# Nanobody recognition of a baseplate assembly protein

The target is a baseplate assembly protein from Pseudomonadota.

Target sequence: MSGMNVSTGKALTGMDHIKQSITDILTTPLGSRVMRREYGSLLPSLIDQPLNGATLLRAYSAVVVAINEWEPRIRLERIVKLVNSDKPGTALLEMDVVHVSGTTATAQRIAVSISNGGAI

Starting nanobody, numbered sequentially along the chain: QLQLVESGGGLVQAGGSLRLSCTASGSIYNMGWFRQGPGKEREFVAVINWNTGNTYYVDSVKGRFTISRDNAKNTLYLQMNSLKSEDTAVYYCAARASYLSSFDYWGKGTRVTVSS

Folding the sequences together gives this model.
Amino acid sequence: MSGMNVSTGKALTGMDHIKQSITDILTTPLGSRVMRREYGSLLPSLIDQPLNGATLLRAYSAVVVAINEWEPRIRLERIVKLVNSDKPGTALLEMDVVHVSGTTATAQRIAVSISNGGAI
Amino acid sequence: QLQLVESGGGLVQAGGSLRLSCTASGSIYNMGWFRQGPGKEREFVAVINWNTGNTYYVDSVKGRFTISRDNAKNTLYLQMNSLKSEDTAVYYCAARASYLSSFDYWGKGTRVTVSS
């Protein structure tokens, strides 16, 4: 029996890969990638503040433009929730997306946690 | 300096249509429409990626509003159909000049009033 750790030896596919990509895009500060400085979003710099009023509008806009720029496999349909979490520098994001694969379009709700590198 | 000039606002009855335009005087990375209703905070309406044409709409306007652009004229449009009284607002055009910036450039706004 080749009972290798399946979770570590299995490539991410489909929507799991897309969720990981979205998390990476939204948590990557613009200009932080040496070979791809346009990659990422403004969101890490915005979530240190309470997300209300003008700051929420800026955060909302940062999500929309980053996903539209860097994740072509999905169409963002709506942002359901974008709120500060209990952890400093962290936000909870819920979105409805449509994943297009060949001739198939699949609607799905995804949730991601966005951190500005405060994992330490 | 990027300047944005909106036009096309006015008074219209519920169920009617208006088309807004916004002309930009410089380089654009992305443009979008925002609005501020009476006694409300400014809110997102629609955005278009200037290169890909990918769009996003706030849920309250989906199926009724259409954002588009004419790259040659540096002009953004918003076609507003089936207007409701809750669409009454000052509509703002906004732009990003680069991928590093937020929506930092704003027009003065054009007023849309929807009467019942």

All structures and effects of sequence changes described here are computed predictions, not measurements.

## Round 1

Predicted affinity following the binder substitutions R96→L and Y99→Q turns out much lower. In the parent sequence, R96 grazes target V65 and Y99 rests against target R37 and E38. Losing that aromatic packing may matter, but the variant has no reliable bound structure to inspect.

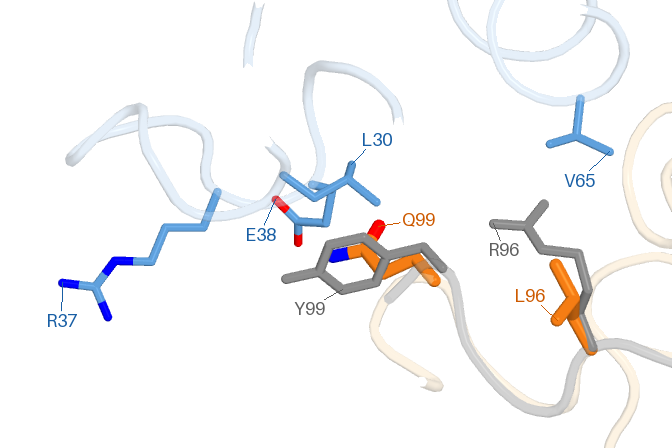
Y99→Q and R96→L overlaid on the parent pose near target L30, R37, E38 and V65, with old side chains gray, new ones orange and target residues blue. Each close-up shows one of several predicted models, with close polar atoms joined by dashes; a bond that most other predictions lack is treated as absent in the text.

## Round 2

If you make N30→V and V47→Q, predicted binding drops sharply. Both original residues lightly touch target V65, and V47 also brushes target V64 and N68. The variant cannot be placed confidently, and such slight contacts do not explain the loss.

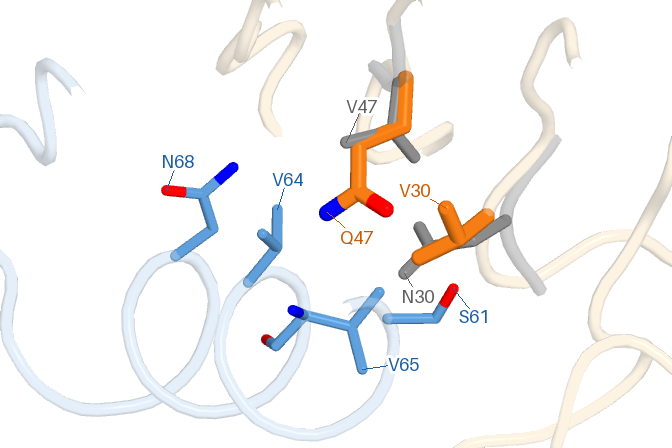
V47→Q and N30→V overlaid on the parent pose beside target S61, V64, V65 and N68.

## Round 3

Think of Y56→D with S102→Y as a major downgrade to predicted binding. Binder Y56 hydrogen-bonds to target Y60 and packs against Y60, V64, L76 and R78, whereas binder S102 only skims target L42 and R58. No dependable pose emerges, possibly because a short, charged aspartate cannot cover the largely nonpolar patch under Y56.

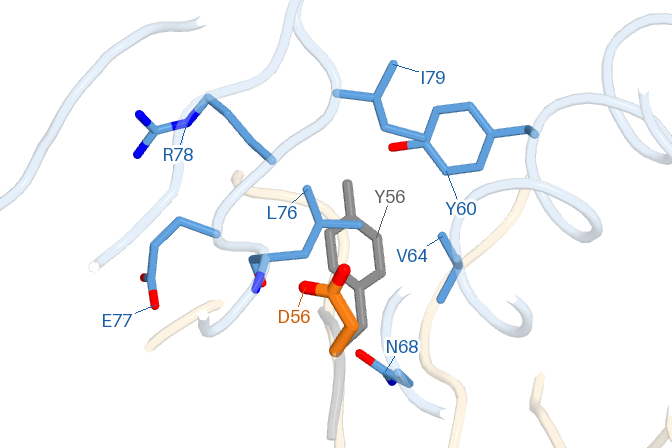
Y56→D overlaid on the parent pose among target Y60, V64, L76 and R78.

## Round 4

Modelled affinity following A97→P and L100→P is far lower. Binder A97 has no persistent target contact, while L100 lies against target L30. Two prolines could distort the binding loop, although the variant's placement is too uncertain to show this.

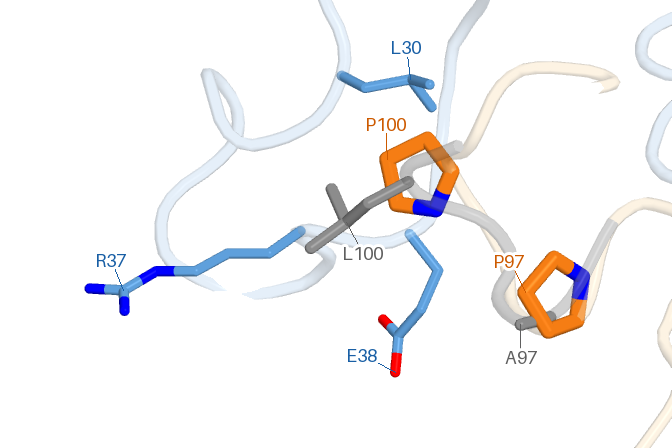
L100→P and A97→P overlaid on the parent pose near target L30, R37 and E38.

## Round 5

With N54→V and R96→K, expected binding falls steeply. Binder N54 and R96 make only glancing contact with target N68 and V65, respectively. The variant has no reliable pose, and the contacts leave the cause open.

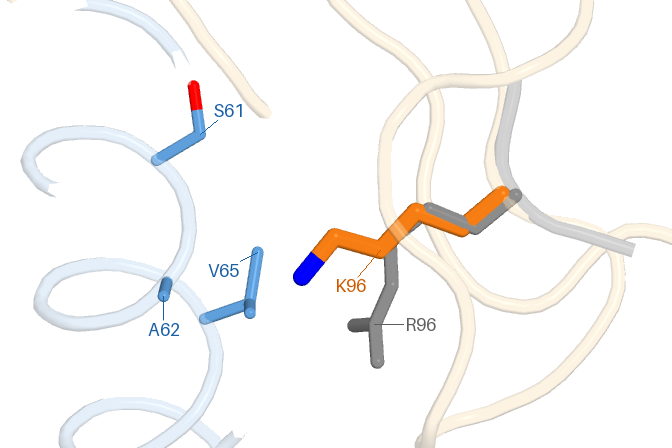
R96→K overlaid on the parent pose beside target S61, A62 and V65.

## Round 6

Y56→N with R96→K amounts to a large downgrade in predicted binding, with no convincing complex. Asparagine probably cannot match the tyrosine's reach across target Y60, V64, L76 and R78. However, R96→K also appears in round 5 and may share the blame.

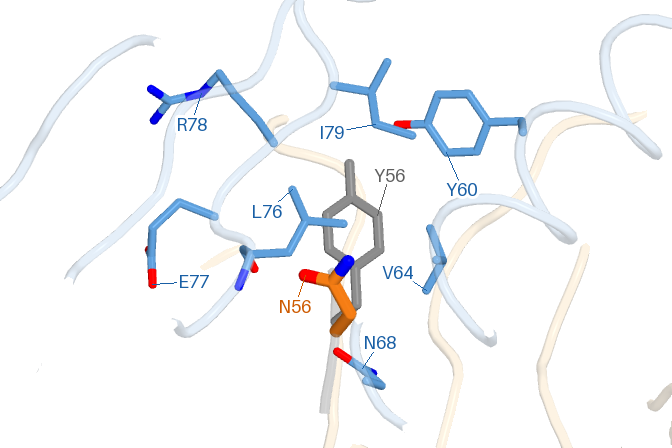
Y56→N overlaid on the parent pose among target Y60, V64, L76 and R78.

## Round 7

Predicted affinity following T52→N and S102→D turns out higher. Where serine only skims the target, D102 packs against L42 and forms a salt bridge with R58, a plausible source of the gain. Binder position 52, previously without a stable contact, now brushes target N68 and E69, and binder N30 settles against target V65. This variant becomes the parent sequence.

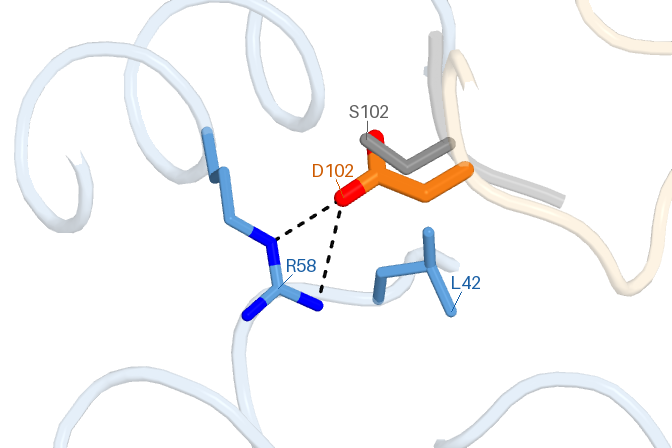
S102→D beside target L42 and R58.

## Round 8

If you make N52→T and D102→G, predicted binding stays about level. Glycine gives up the salt bridge to target R58, and binder positions 30, 52 and 54 lose contacts around target V65 and N68. Binder D104 now pairs with R58, which may compensate. The parent sequence is retained.

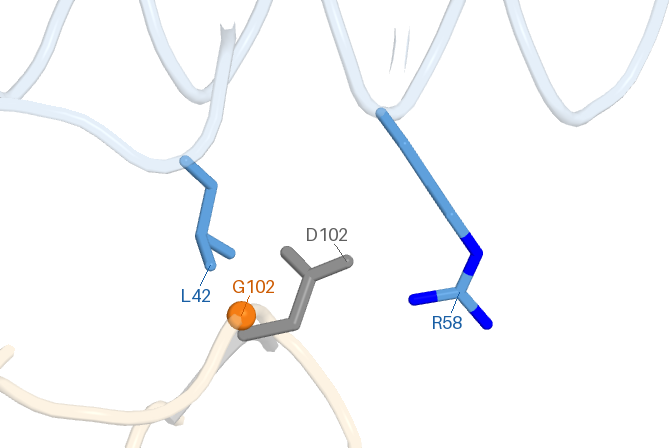
D102→G beside target L42 and R58.

## Round 9

Think of D102→N with F103→L as a severe downgrade to modelled binding. Asparagine lacks the charge that pairs with target R58, and leucine lacks the ring that covers target S61 and V65. Either loss could matter, and no trustworthy pose is available to separate them.

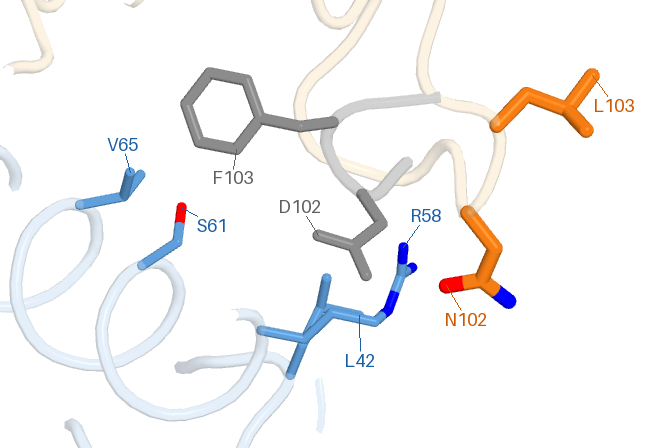
D102→N and F103→L near target L42, R58, S61 and V65.

## Round 10

Computed affinity following R96→W and L100→I is much lower. In the parent sequence, R96 grazes target L30 and V65, and L100 rests on L30. Bulky tryptophan or β-branched isoleucine might disturb the loop, but the bound arrangement is uncertain.

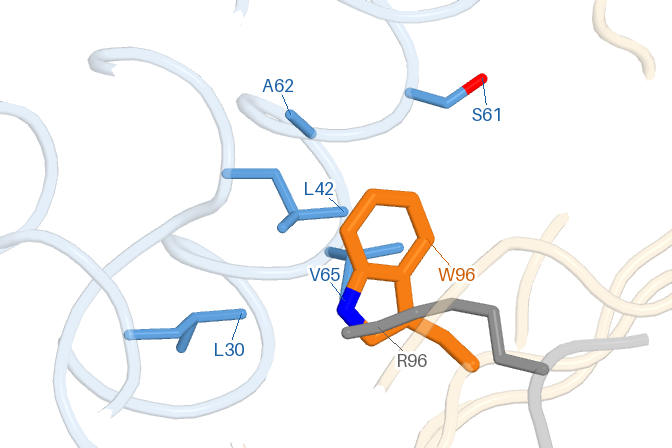
R96→W near target L30, L42, S61 and V65.

## Round 11

With Y99→R and F103→M, predicted binding goes down sharply, and the binder cannot be placed reliably. Both substitutions remove aromatic rings, one from target R37 and E38, the other from target S61 and V65. Flexible side chains may be poor replacements for these flat surfaces.

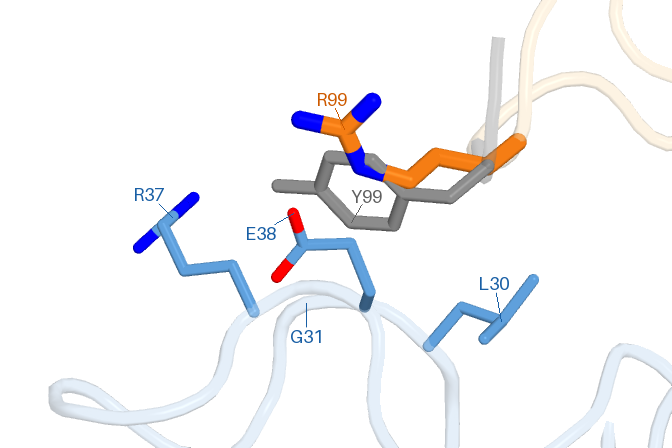
Y99→R near target L30, G31, R37 and E38.

## Round 12

Consider T55→S with D102→Y a downgrade to predicted binding. Binder position 55 brushes target N68 either way. Y102 packs against target L42, L46 and R58 and hydrogen-bonds to S45, while binder D104 takes over the salt bridge. Changes elsewhere may outweigh these gains: binder Y56 loses its hold on target Y60, binder N30 loosens from target V65, and binder K62 approaches the like-charged target R75.

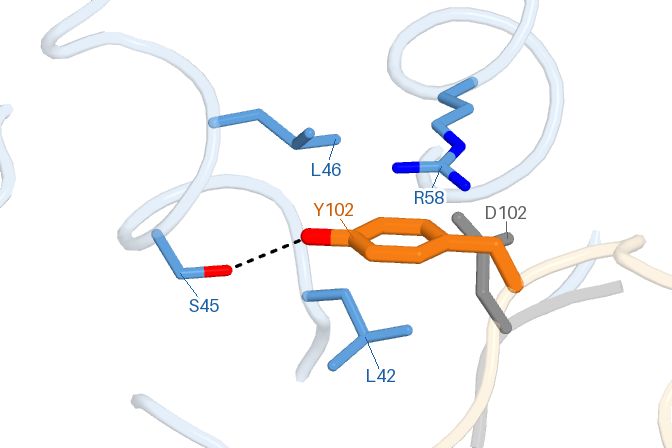
D102→Y among target L42, S45, L46 and R58.

## Round 13

Expected affinity following N52→R and L100→P turns out far lower. R52 exchanges light contacts for a hydrogen bond to the backbone of target N68, and P100 keeps the packing against target L30. These contacts do not explain the loss, though proline may restrict the loop, as suspected in round 4.

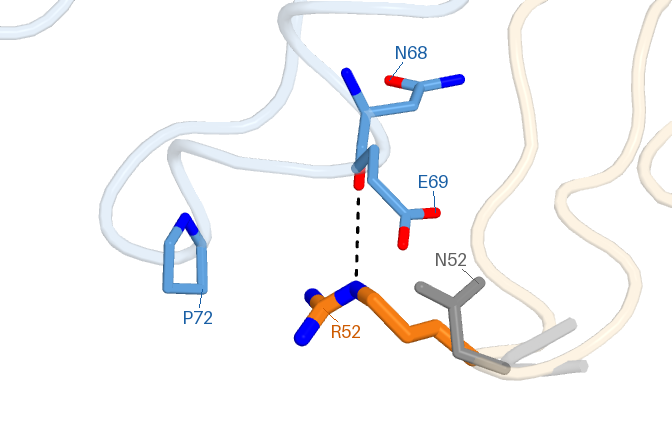
N52→R near target N68, E69 and P72.

## Round 14

If you make N52→T and D102→P, predicted binding falls a long way. T52 loses its light contact with target N68 and E69, and P102 still meets target L42 but cannot pair with R58. This variant differs from that of round 8 only by proline in place of glycine, which implicates the proline. Its rigidity may keep binder D104 from supplying a replacement salt bridge.

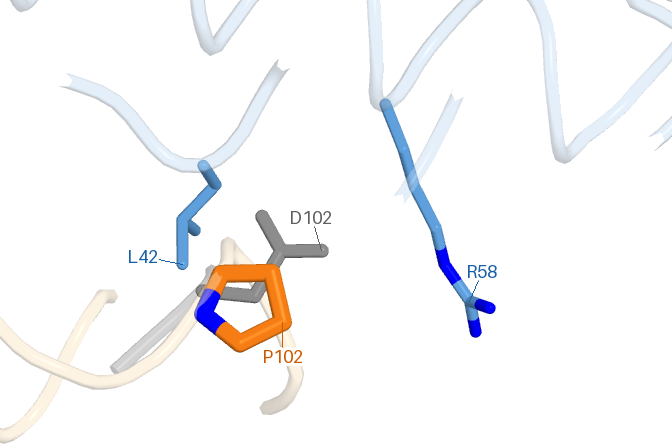
D102→P beside target L42 and R58.

## Round 15

Think of N49→S with R96→P as a downgrade to computed binding. S49 preserves the hydrogen bond to target E69, but P96 loses the faint contacts with target L30 and V65. Binder Y99 also leaves target R37, and binder K62 nears the positive target R78, either of which could contribute.

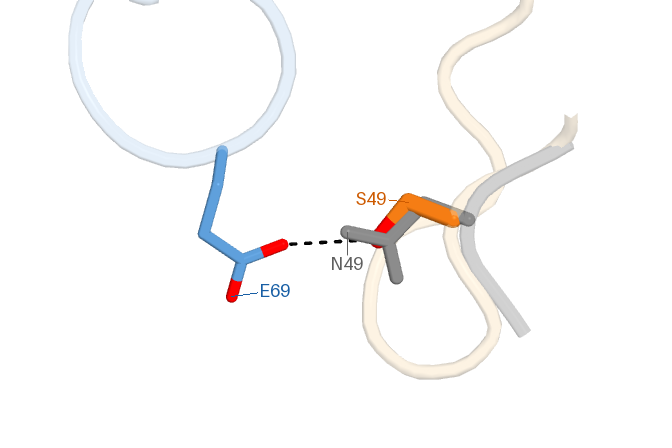
N49→S beside target E69.

## Round 16

Predicted affinity following N54→S and S101→P is much lower, with no dependable pose. In the parent sequence, N54 packs against target N68 and hydrogen-bonds to its backbone, while S101 skims target L42. Serine may be too short for that bond, or proline may reshape the loop.

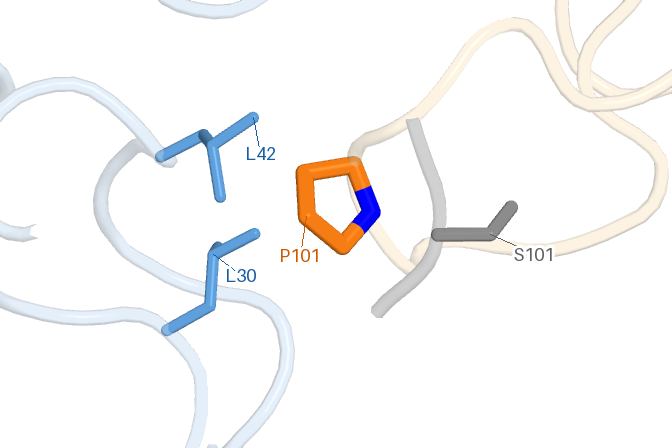
S101→P near target L30 and L42.

## Round 17

With S98→Y and L100→R, predicted binding goes up. Neither residue at binder position 98 holds a steady contact, and R100 trades leucine's packing against target L30 for light touches on L30, G31 and L42. The contacts offer no clear reason for the gain. Both substitutions enter the parent sequence.

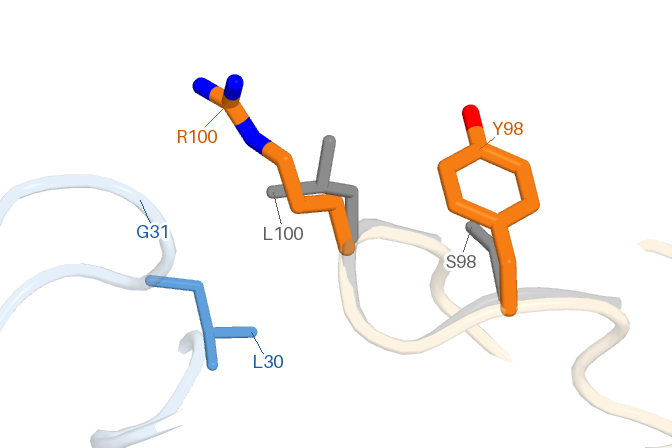
L100→R and S98→Y near target L30 and G31.

## Round 18

Consider Y29→R with R100→E an upgrade to predicted binding. Binder Y29 only grazes target E38 and E69, whereas R29 hydrogen-bonds to the backbone of E38. Binder Y98 also gains a hydrogen bond to E38. These bonds may outweigh the losses: E100 has no steady contact, and binder R96 and Y99 stop packing against target V65 and R37, respectively. Both substitutions are carried forward.

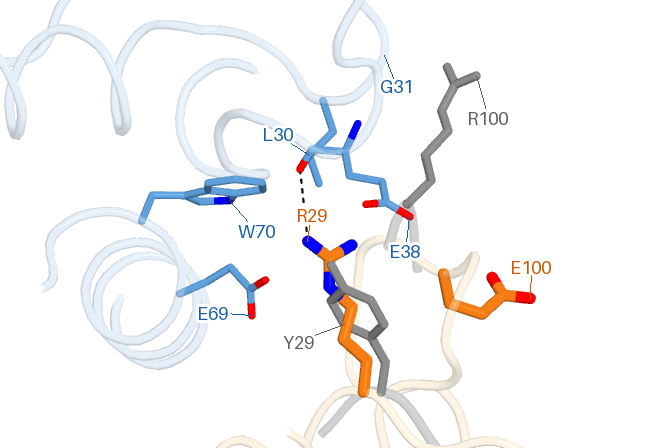
Y29→R and R100→E near target L30, G31, E38 and E69.

## Round 19

Modelled affinity following N49→S and Y98→S turns out lower. The binder loses hydrogen bonds to target E69 and E38, respectively, and S49 merely brushes target N68. Binder R96 and Y99 recover their earlier packing, apparently without making up the difference.

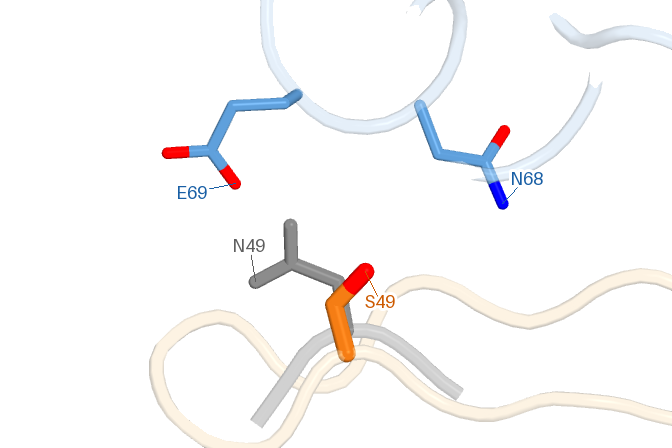
N49→S beside target N68 and E69.

## What this target wants from a binder

The best design comes from round 18 and is predicted to bind far better than the starting nanobody. Its net substitutions are Y29→R, T52→N, S98→Y, L100→E and S102→D.

Final sequence: QLQLVESGGGLVQAGGSLRLSCTASGSIRNMGWFRQGPGKEREFVAVINWNNGNTYYVDSVKGRFTISRDNAKNTLYLQMNSLKSEDTAVYYCAARAYYESDFDYWGKGTRVTVSS

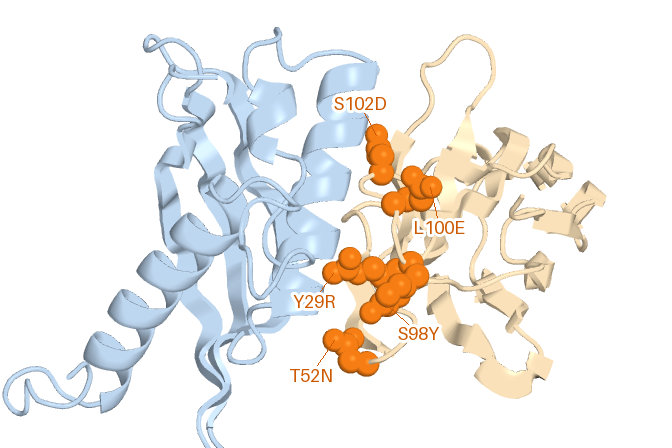
The final complex, with the target pale blue, the binder pale orange and side chains that differ from the start as orange spheres.

The predictions favor aromatic coverage of the target's helical face at L57, Y60, S61, V64 and V65, supplied by binder F34, F44, Y56 and F103. Around it they favor polar partners: binder N49 for target E69, N52 and N54 for the backbone of target N68, and R29 and Y98 for target E38. Complementary charges pair binder D102 with target R58, D59 with target R78, and K62 with target E77. Binder position 100 need not be hydrophobic.

The predictions disfavor prolines in the binder loop spanning positions 96 to 102, serine at 49, and replacement of Y56, R96, Y99 or F103. Because the substitutions come in pairs, most of these individual preferences remain inferences.